# Sequence changes in a two-helix minibinder against a Flavobacterium GLPGLI family protein

The target is a GLPGLI family protein from Flavobacterium; the sequence used may be one domain of it. Every structure and every binding outcome below is computed, and nothing has been measured.

Target sequence: MRRLLILLITSVVYSQHPTSGVVEYTIEATSSEITNEIAKVGKNNSEQKALLEMFSNDPALFILEFNGNEAIYKNAKNVMQSEAINKKKPRFLEVYAGGDAVFYSDSLEKNSLIQQNSVGELFLISSKFPEWELTNETKKIGNYTCFKAKYISKNGNRNSIDEIWYTPEIPVQFGPNKYIGFPGLVIEVIAGKIRFTATKIQLNSQQTIIIEKPVKGKKITEEGYKKILEKAADELGF

Starting design, 72 residues: MDRFEKKFRKFLQKMVKIAEAMEDLFEEYQELKREDGDSEDLKEIDEEYQELEKAFALLFEIVDFKLEKDQR

The two are predicted to dock like this:
């Protein structure tokens, strides 16, 4: 009497493990000269002090979290807090770096979403990953060998050139704000008088990182949103 | 450039007015909280502060947008 016990051996082949991480970006002005010139618009010492605070050189802090092909970038104050009014007034560096918006990136589909309150309404702003110019220039930033890319911003006129340093040693297409889609993690951005720097990088931590794609808000393209901003500026006399 | 500079200066002065209003609301909130104030009154001040915060952030976003367009 033969009883044949057939054990089905299923092999699970892990072709890739998701790369996950948390990156702290520090955003700072590269000079205090512009802040001081803006403050002189104030009619008196009280207004000049208010302008110095609004355009303060105190750094802004933003967190990038990523897992696999997805990432979220947002203000560090929005990761750790439960009460809104115990915050200081928004500063230019904080708003420039992303404000209270939630930035979502999908590196597989090569698109992004920004969930943002603006003009009295919640928007869900869609765009594609930007195209950029690679260079052969390298430098070390901390322990990372970085490569230089250029991003030429176009808003109807010949515009600023942003300088991006990314490291292929962390092979993800993520970075702060709009600076995404490079063949490596963005370590530094120089955008005129503003610098973004990856000041802490934690890879493959024991904590599970869950990326929640934002879904709420009025769906609009980046181009459509710029038209809304242009209309708002006109109505406010700018 | 004089026209752009005039508009920019007026816009910054509007931002100062909002920032002053936000500071006044923040001080009112802190005073009420120290006095063990009613949670409904604290919520109302918080909501007003959030509306000013959104307006303030929009003004900065417009400033950034206009500065990008005026680079020539």
């Amino acid at each position: 009497m033969r009883r044949l016990l057939i054990l089905l051996i299923t092999s699970v082949v892990y072709s890739q493990h998701p790369t996950s991480g948390v990156v702290e970006y520090t955003i700072e002005a590269t000079s205090s000269e512009i802040t001081n010139e803006i403050a002189k618009v104030g009619k008196n010492n009280s207004e000049q002090k208010a302008l110095l605070e609004m355009f303060s050189n105190d750094p802004a802090l933003f967190i990038l979290e990523f897992n696999g092909n997805e990432a979220i970038y947002k203000n560090a104050k929005n990761v750790m807090q439960s009460e809104a009014i115990n915050k200081k007034k928004p500063r230019f560096l904080e708003v420039y770096a992303g404000g209270d918006a939630v930035f979502y990136s999908d590196s597989l589909e090569k698109n992004s979403l920004i969930q943002q309150n603006s003009v009295g309404e919640l928007f869900l702003i869609s765009s594609k990953f930007p195209e950029w110019e690679l260079t052969n220039e390298t430098k070390k930033i901390g322990n990372y060998t970085c490569f230089k890319a250029k991003y030429i911003s176009k808003n109807g006129n010949r515009n600023s050139i942003d300088e991006i340093w990314y490291t292929p040693e962390i092979p993800v297409q993520f970075g702060p704000n709009k600076y995404i889609g490079f063949p490596g993690l963005v370590i530094e951005v120089i955008a005129g008088k503003i610098r973004f720097t990856a000041t802490k990088i934690q890879l493959n931590s024991q904590q599970t990182i869950i990326i929640e794609k934002p879904v709420k808000g009025k769906k609009i393209t980046e181009e459509g949103y710029k038209k809304i901003l242009e209309k708002a500026a006109d109505e406010l006399g700018f | 450039m004089d026209r752009f500079e005039k508009k920019f200066r007026k816009f910054l002065q509007k931002m100062v007015k909002i920032a002053e209003a936000m500071e006044d609301l923040f001080e009112e909130y802190q005073e009420l909280k120290r006095e063990d104030g009613d949670s409904e009154d604290l919520k109302e001040i918080d909501e007003e502060y959030q509306e000013l915060e959104k307006a303030f952030a929009l003004l900065f976003e417009i400033v950034d947008f206009k500065l990008e367009k005026d680079q020539r």

The starting binder lays two helices against the target. On helix 1, F4, K7, F8 and F11 gather around the target's C-terminal F238, while L12 and V16 sit on a target helix at V41, A50, L51 and F55. On helix 2, F56 and F60 cover a patch that includes M54, P90, F92 and V95, and F65 rests on K226, L229 and E230. Polar contacts frame this greasy core: D46 and Y49 bond to the backbone of the target loop at I85 and K87, E61 bonds to Q116 and Y225, K66 bonds to the backbone of F238, and K69 forms a salt bridge with E230.

Each variant is compared with the incumbent, the best design so far. The first incumbent is the starting design.

## 1. F8->V with F11->H

Both residues are on helix 1. In the incumbent, F8 lies on the target's F238, and F11 covers L236 and F238. The pair of changes is predicted to diminish binding severely, and the incumbent stays. The model no longer places either new side chain dependably, so no new contacts can be read. A plausible reason is the loss of aromatic, nonpolar surface beside F238, but the two changes are not separated.

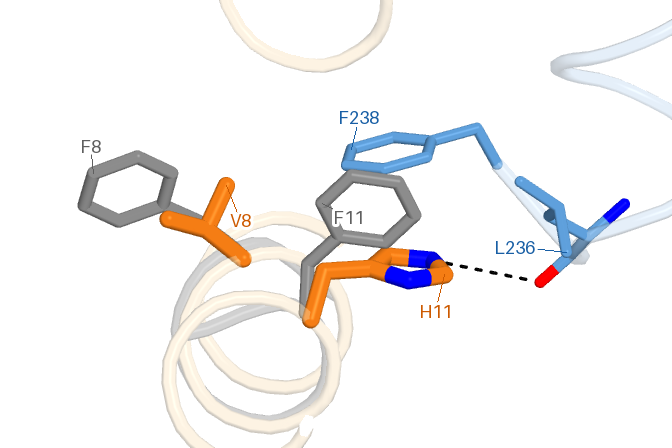
Close-up of F8->V and F11->H with target residues L236 and F238; the old side chains are gray, the new ones orange and the target's residues blue. In every panel, a dashed line is a polar contact in that particular model; the text goes by what most predictions agree on, which may be fewer bonds.

## 2. Q13->D, F56->E and F65->E

Q13, on helix 1, makes only light contact with the target's V41 and K43. On helix 2, F56 covers M54 and P90, and F65 covers K226, L229 and E230. This variant is predicted to diminish binding, so it is set aside. D13 now sits near the target's E47, a like charge, while E56 and E65 keep only faint contact with their old partners. Charged side chains probably suit these largely nonpolar contacts less well than phenylalanine, though the share of each change is unknown.

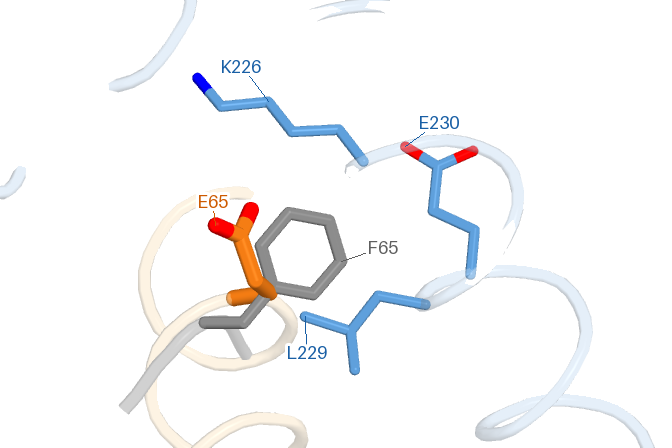
Close-up of F65->E with target residues K226, L229 and E230.

## 3. L12->S, M22->P and F56->M

L12 and M22 are on helix 1, where L12 fits against the target's V41, L51 and F55 and M22 touches K89. F56, on helix 2, covers M54 and P90. Together the changes are predicted to diminish binding by a large margin, and the incumbent is kept. The model gives no reliable position for any of the three. Serine gives up L12's nonpolar bulk, and proline tends to disrupt a helix; either could contribute, and the data cannot say which matters more.

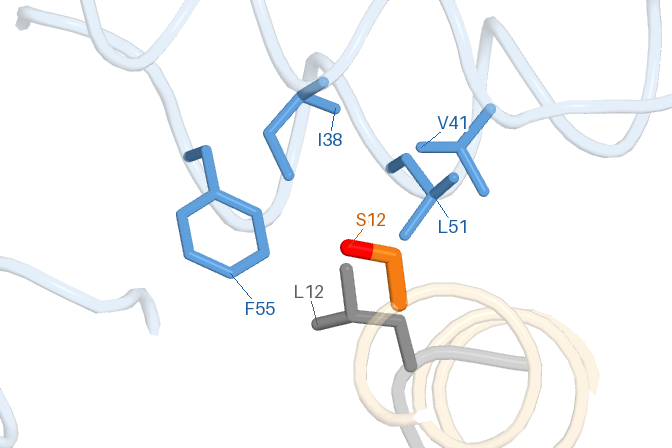
Close-up of L12->S with target residues I38, V41, L51 and F55.

## 4. F4->L

F4, near the start of helix 1, rests on the target's F238. Changing it alone is predicted to leave binding about the same, and the incumbent remains. L4 has no lasting contact with the target, and F8 also loses its hold on F238. Elsewhere, K66 trades its bond to the backbone of F238 for packing on A233, and the backbone of Q71 bonds to N157. These gains may offset the losses, but the contacts do not settle it.

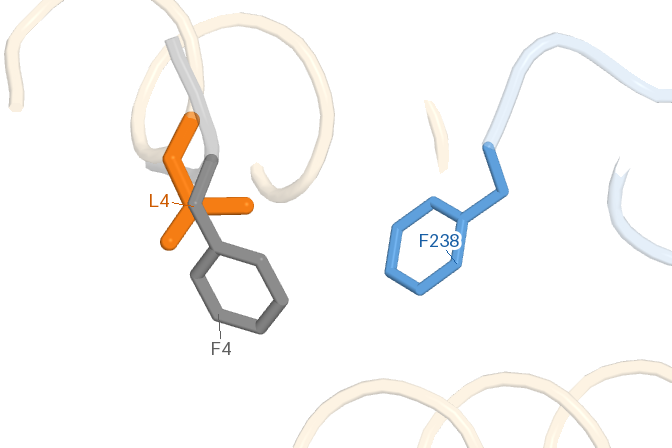
Close-up of F4->L with target residue F238.

## 5. K54->A

K54, on helix 2, lies along the target's N117. Its replacement by alanine is predicted to diminish binding, so K54 stays in the incumbent. A54 makes no steady contact, probably because its side chain is too short to reach N117. D46 also loses its bond to the backbone of I85, so the cost may not be confined to one position.

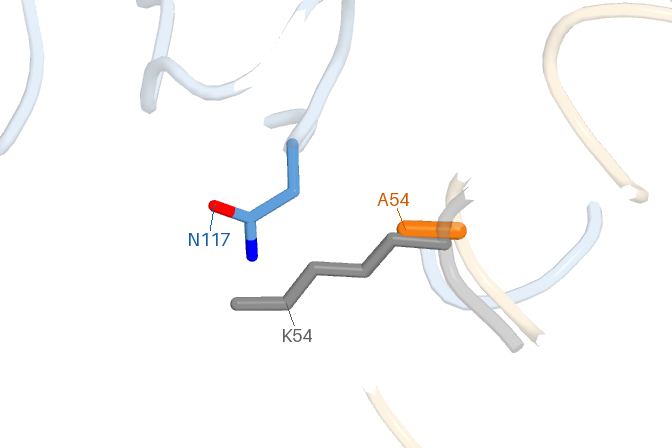
Close-up of K54->A with target residue N117.

## 6. V63->L

V63 faces the target from helix 2 but only grazes F238. This single change is predicted to boost binding, and the variant becomes the new incumbent. L63 packs against both F55 and F238, while neighboring I62 gives up its contact with F238. The likely reason is size: leucine's longer nonpolar side chain fills space between the two target phenylalanines that valine leaves underused.

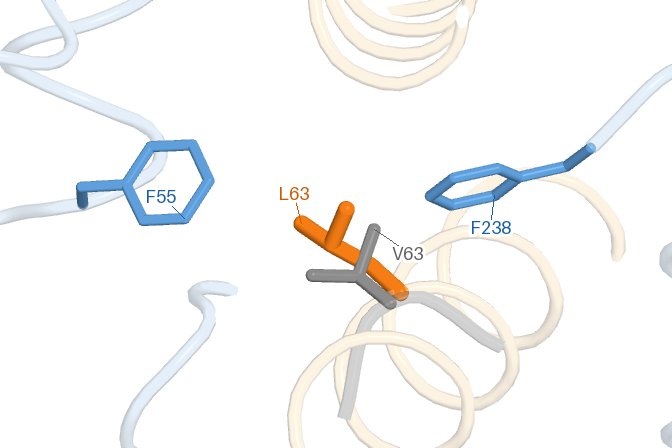
Close-up of V63->L with target residues F55 and F238.

## 7. K66->A with E68->Y

Both residues are late in helix 2. K66 packs on the target's F238 and bonds to its backbone; E68 has weak contact with S153, N155 and K178. The double change is predicted to diminish binding, and the incumbent holds. A66 still touches F238 but cannot make the side-chain hydrogen bond, and Y68 finds little beyond a light touch on N155. The K69 salt bridge with E230 disappears too. Losing polar anchors is a reasonable explanation, without a verdict on either change alone.

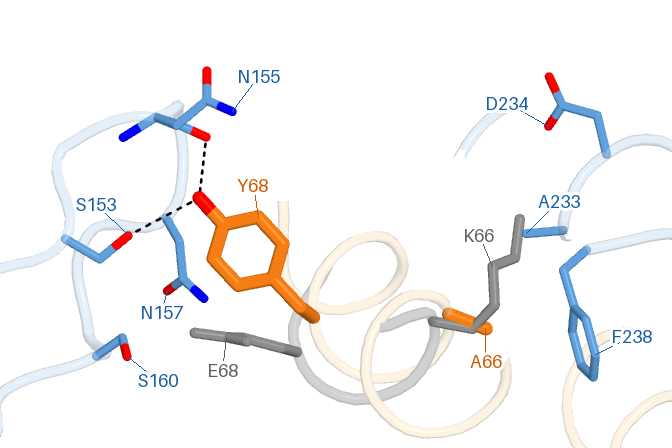
Close-up of K66->A and E68->Y with target residues S153, N155, N157, S160, A233, D234 and F238.

## 8. L12->I, F60->Y and Q71->L

L12 covers V41, L51 and F55 from helix 1. F60, on helix 2, sits in the patch formed by M54, F55, P90, R91, F92 and V95, and Q71, in the C-terminal loop, lies on R158. As a set, these changes are predicted to diminish binding, and none is carried forward. I12 loses F55, and L71 barely meets R158. Y60 stays in its patch and bonds to the backbone of M54 and P90. The weaker contacts at positions 12 and 71 may therefore outweigh what Y60 gains.

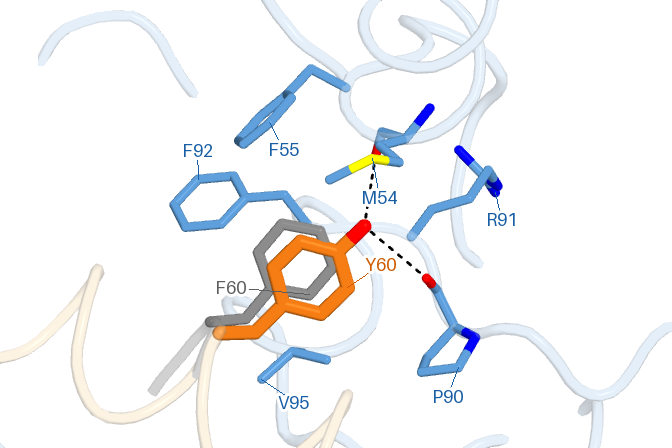
Close-up of F60->Y with target residues M54, F55, P90, R91, F92 and V95.

## 9. F65->Y

F65, on helix 2, packs on the target's K226, L229 and E230. With tyrosine there instead, the variant is predicted to leave binding essentially unchanged, and the incumbent keeps F65. Y65 holds all three contacts and adds a hydrogen bond to E230. The two side chains share an aromatic ring, which probably explains why the site tolerates the swap; the extra bond brings no predicted gain.

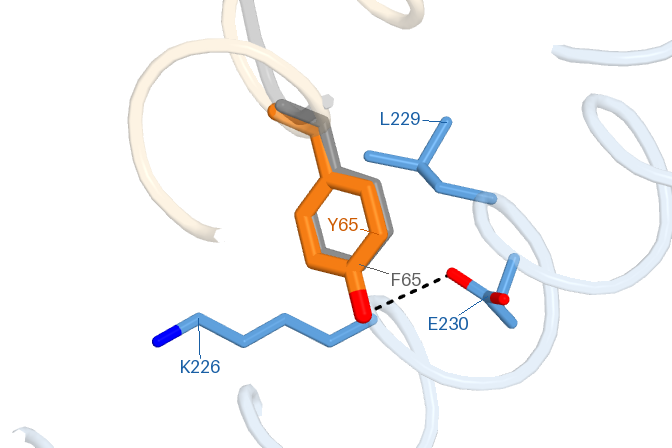
Close-up of F65->Y with target residues K226, L229 and E230.

## 10. A19->Y

A19, midway along helix 1, touches only the target's K89. This change is predicted to boost binding, and the variant takes over as incumbent. Y19 packs on A50, E53, M54 and K89, and also bonds to E53. The larger aromatic side chain, with its polar hydroxyl, probably makes use of surface that alanine cannot reach. The gain comes despite the loss of some contacts around I85, including D46's bond to its backbone.

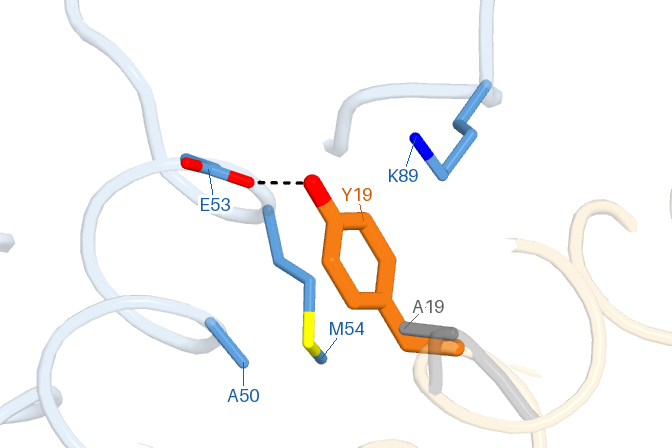
Close-up of A19->Y with target residues A50, E53, M54 and K89.

## 11. L12->Q with K69->D

L12 again covers V41, L51 and F55 from helix 1, and K69, near the end of helix 2, forms a salt bridge with the target's E230. This pair is predicted to diminish binding drastically, and the incumbent is unchanged. Q12 keeps only L51, while D69 loses the salt bridge and merely brushes N155. A polar side chain in a nonpolar site and a reversed charge near E230 are both likely costs, but they cannot be weighed separately.

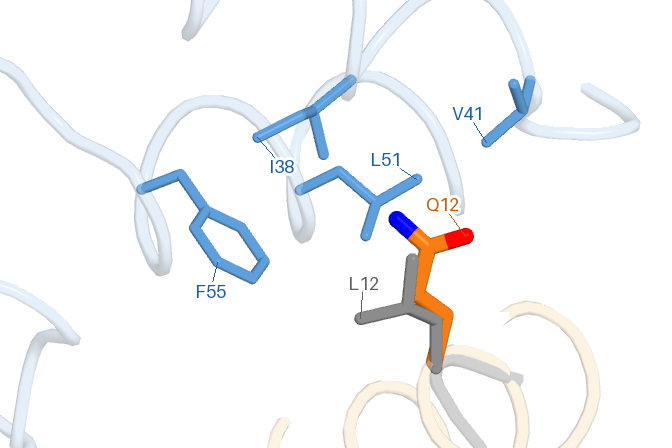
Close-up of L12->Q with target residues I38, V41, L51 and F55.

## 12. E20->H with L58->F

E20, on helix 1, bonds to the target's S46. L58, on helix 2, packs on V119. Combined, the changes are predicted to boost binding, and both enter the new incumbent. H20 keeps the bond to S46 and also packs on S46 and E47. F58 spreads over S118, V119, L229 and A232. Broader aromatic contact is the probable reason, though the variant does not show how much each position contributes.

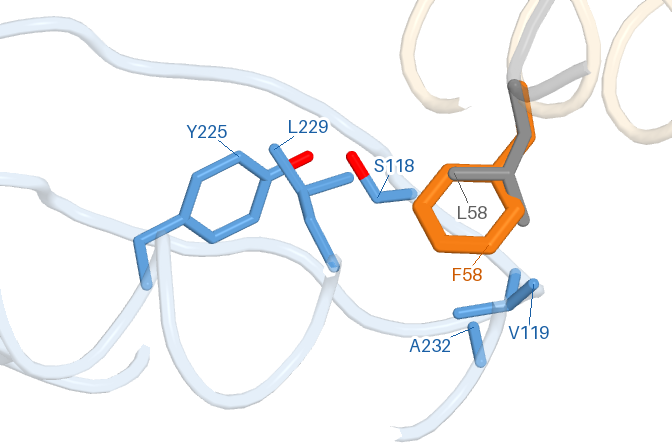
Close-up of L58->F with target residues S118, V119, Y225, L229 and A232.

## 13. F60->Y with L67->I

On helix 2, F60 fills the patch from M54 to V95, and L67 lightly touches the target's F92. The variant is predicted to leave binding at about the same level, so the incumbent stands. Y60 drops F55 but bonds to the backbone of M54 and P90 and keeps the rest of the patch; I67 has no steady contact. The new polar bonds may balance the lost nonpolar contact.

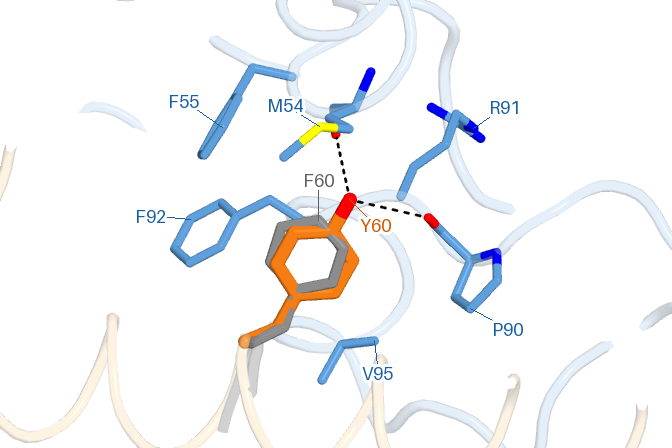
Close-up of F60->Y with target residues M54, F55, P90, R91, F92 and V95.

## 14. E61->K

E61, on helix 2, bonds to the target's Q116 and Y225. Reversing its charge is predicted to make little difference to binding, and E61 remains in the incumbent. K61 still bonds to Q116 and packs on it, but loses Y225. Because glutamine is uncharged and polar, it can probably accommodate either side chain.

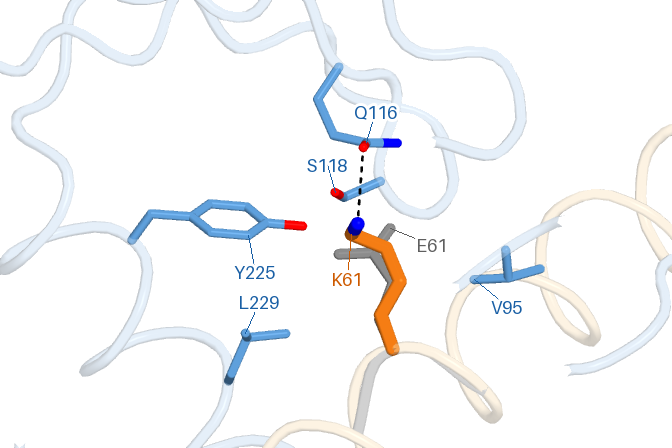
Close-up of E61->K with target residues V95, Q116, S118, Y225 and L229.

## 15. L12->A, L63->A and D64->F

L12, on helix 1, packs on V41, L51 and F55. On helix 2, L63 reaches F55, F92 and F238, and D64 lies against F92 and Y96. The triple change is predicted to diminish binding greatly, and the incumbent is retained. A12 has only faint contact and A63 none that lasts, whereas F64 keeps its partners and adds V95. The loss of two nonpolar side chains from the core is the likelier cause, though F64 is not cleared by this result.

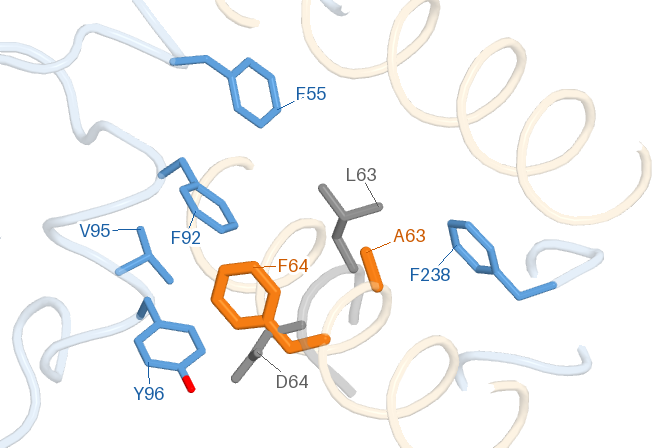
Close-up of L63->A and D64->F with target residues F55, F92, V95, Y96 and F238.

## 16. E53->Y

E53, on helix 2, packs on the target's P90. Tyrosine here is predicted to leave binding nearly unchanged, and the incumbent keeps E53. Y53 extends the contact to K87 and K89 while holding P90. The contacts alone do not explain why this wider reach brings no predicted benefit.

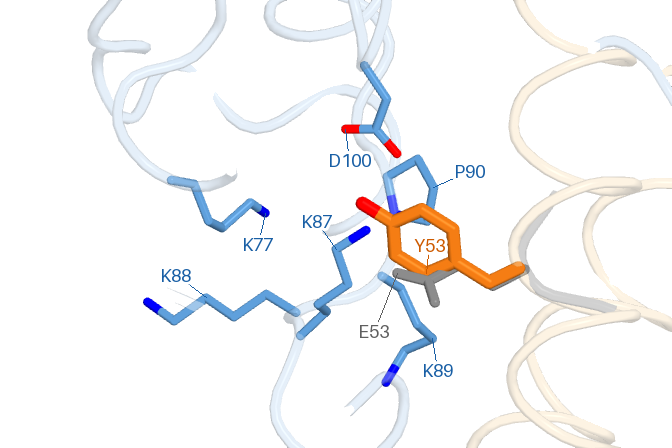
Close-up of E53->Y with target residues K77, K87, K88, K89, P90 and D100.

## 17. Q13->M, F60->H and D64->I

Q13, on helix 1, barely meets V41 and K43. On helix 2, F60 packs across M54, F55, P90, R91, F92 and V95, and D64 touches F92 and Y96. The three changes together are predicted to boost binding, and the variant becomes the incumbent. M13 packs on V41 and L51, and I64 adds V95 to its contacts. H60 gives up M54 and F55 but keeps the other four. Nonpolar side chains at 13 and 64 probably suit their surroundings better, yet no single change can claim the gain.

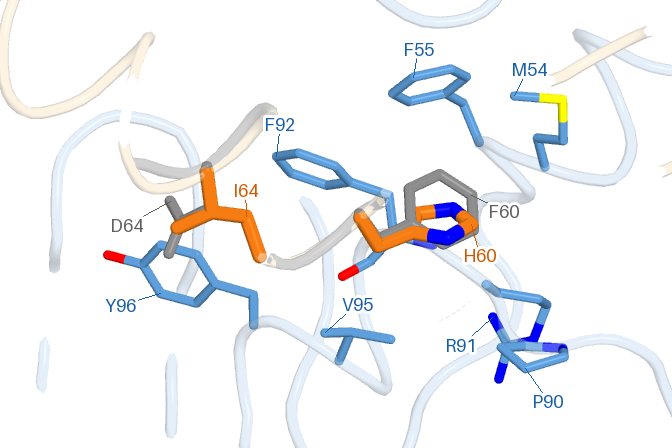
Close-up of F60->H and D64->I with target residues M54, F55, P90, R91, F92, V95 and Y96.

## Final design

The last incumbent is the best design overall, with binding predicted to be far stronger than that of the starting design. It carries Q13->M, A19->Y, E20->H, L58->F, F60->H, V63->L and D64->I.

Final sequence: MDRFEKKFRKFLMKMVKIYHAMEDLFEEYQELKREDGDSEDLKEIDEEYQELEKAFAFLHEILIFKLEKDQR

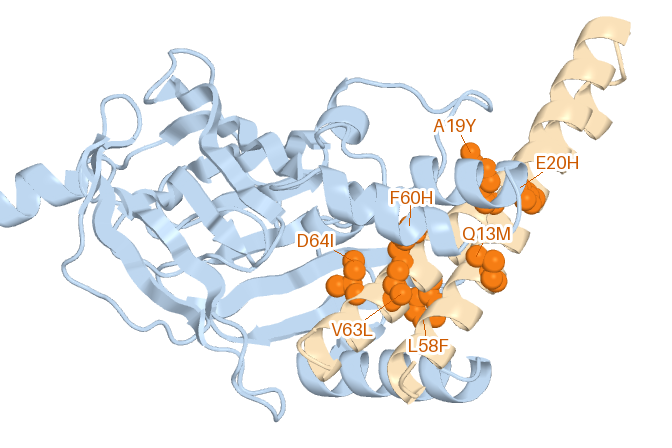
The whole final complex, with the target pale blue, the binder pale orange and the side chains that differ from the starting design shown as orange spheres.

## What this target wants from a binder

The predictions favor a nonpolar core shared by both helices. Position 12 faces V41, L51 and F55 and appears to need leucine: serine, isoleucine, glutamine and alanine all occur in weaker variants, though always alongside other changes. Position 63 has clearer support, since leucine improves on valine by itself. Around F238, F8 and F11 look worth keeping, while F4 tolerates leucine.

Larger side chains are favored where the surface is underused. Tyrosine at 19 has direct support as a single change. Phenylalanine at 58 and histidine at 20 are supported only as a pair, and methionine at 13, histidine at 60 and isoleucine at 64 only as a trio. Position 65 accepts phenylalanine or tyrosine, whereas glutamate there appears only in a weaker combination.

Polar contacts matter at the edges. K54, beside N117, is worth keeping, as its loss alone is predicted to weaken binding. K66 and K69 are sensible anchors at F238's backbone and E230, with less certainty because their replacements came with other changes. Positions 53 and 61 are more permissive.

The main things to avoid are polar or shortened side chains in the core, acidic residues near E47 or E230, and proline within helix 1. More contacts alone are no guarantee: tyrosine at 53 widens its reach without a predicted gain.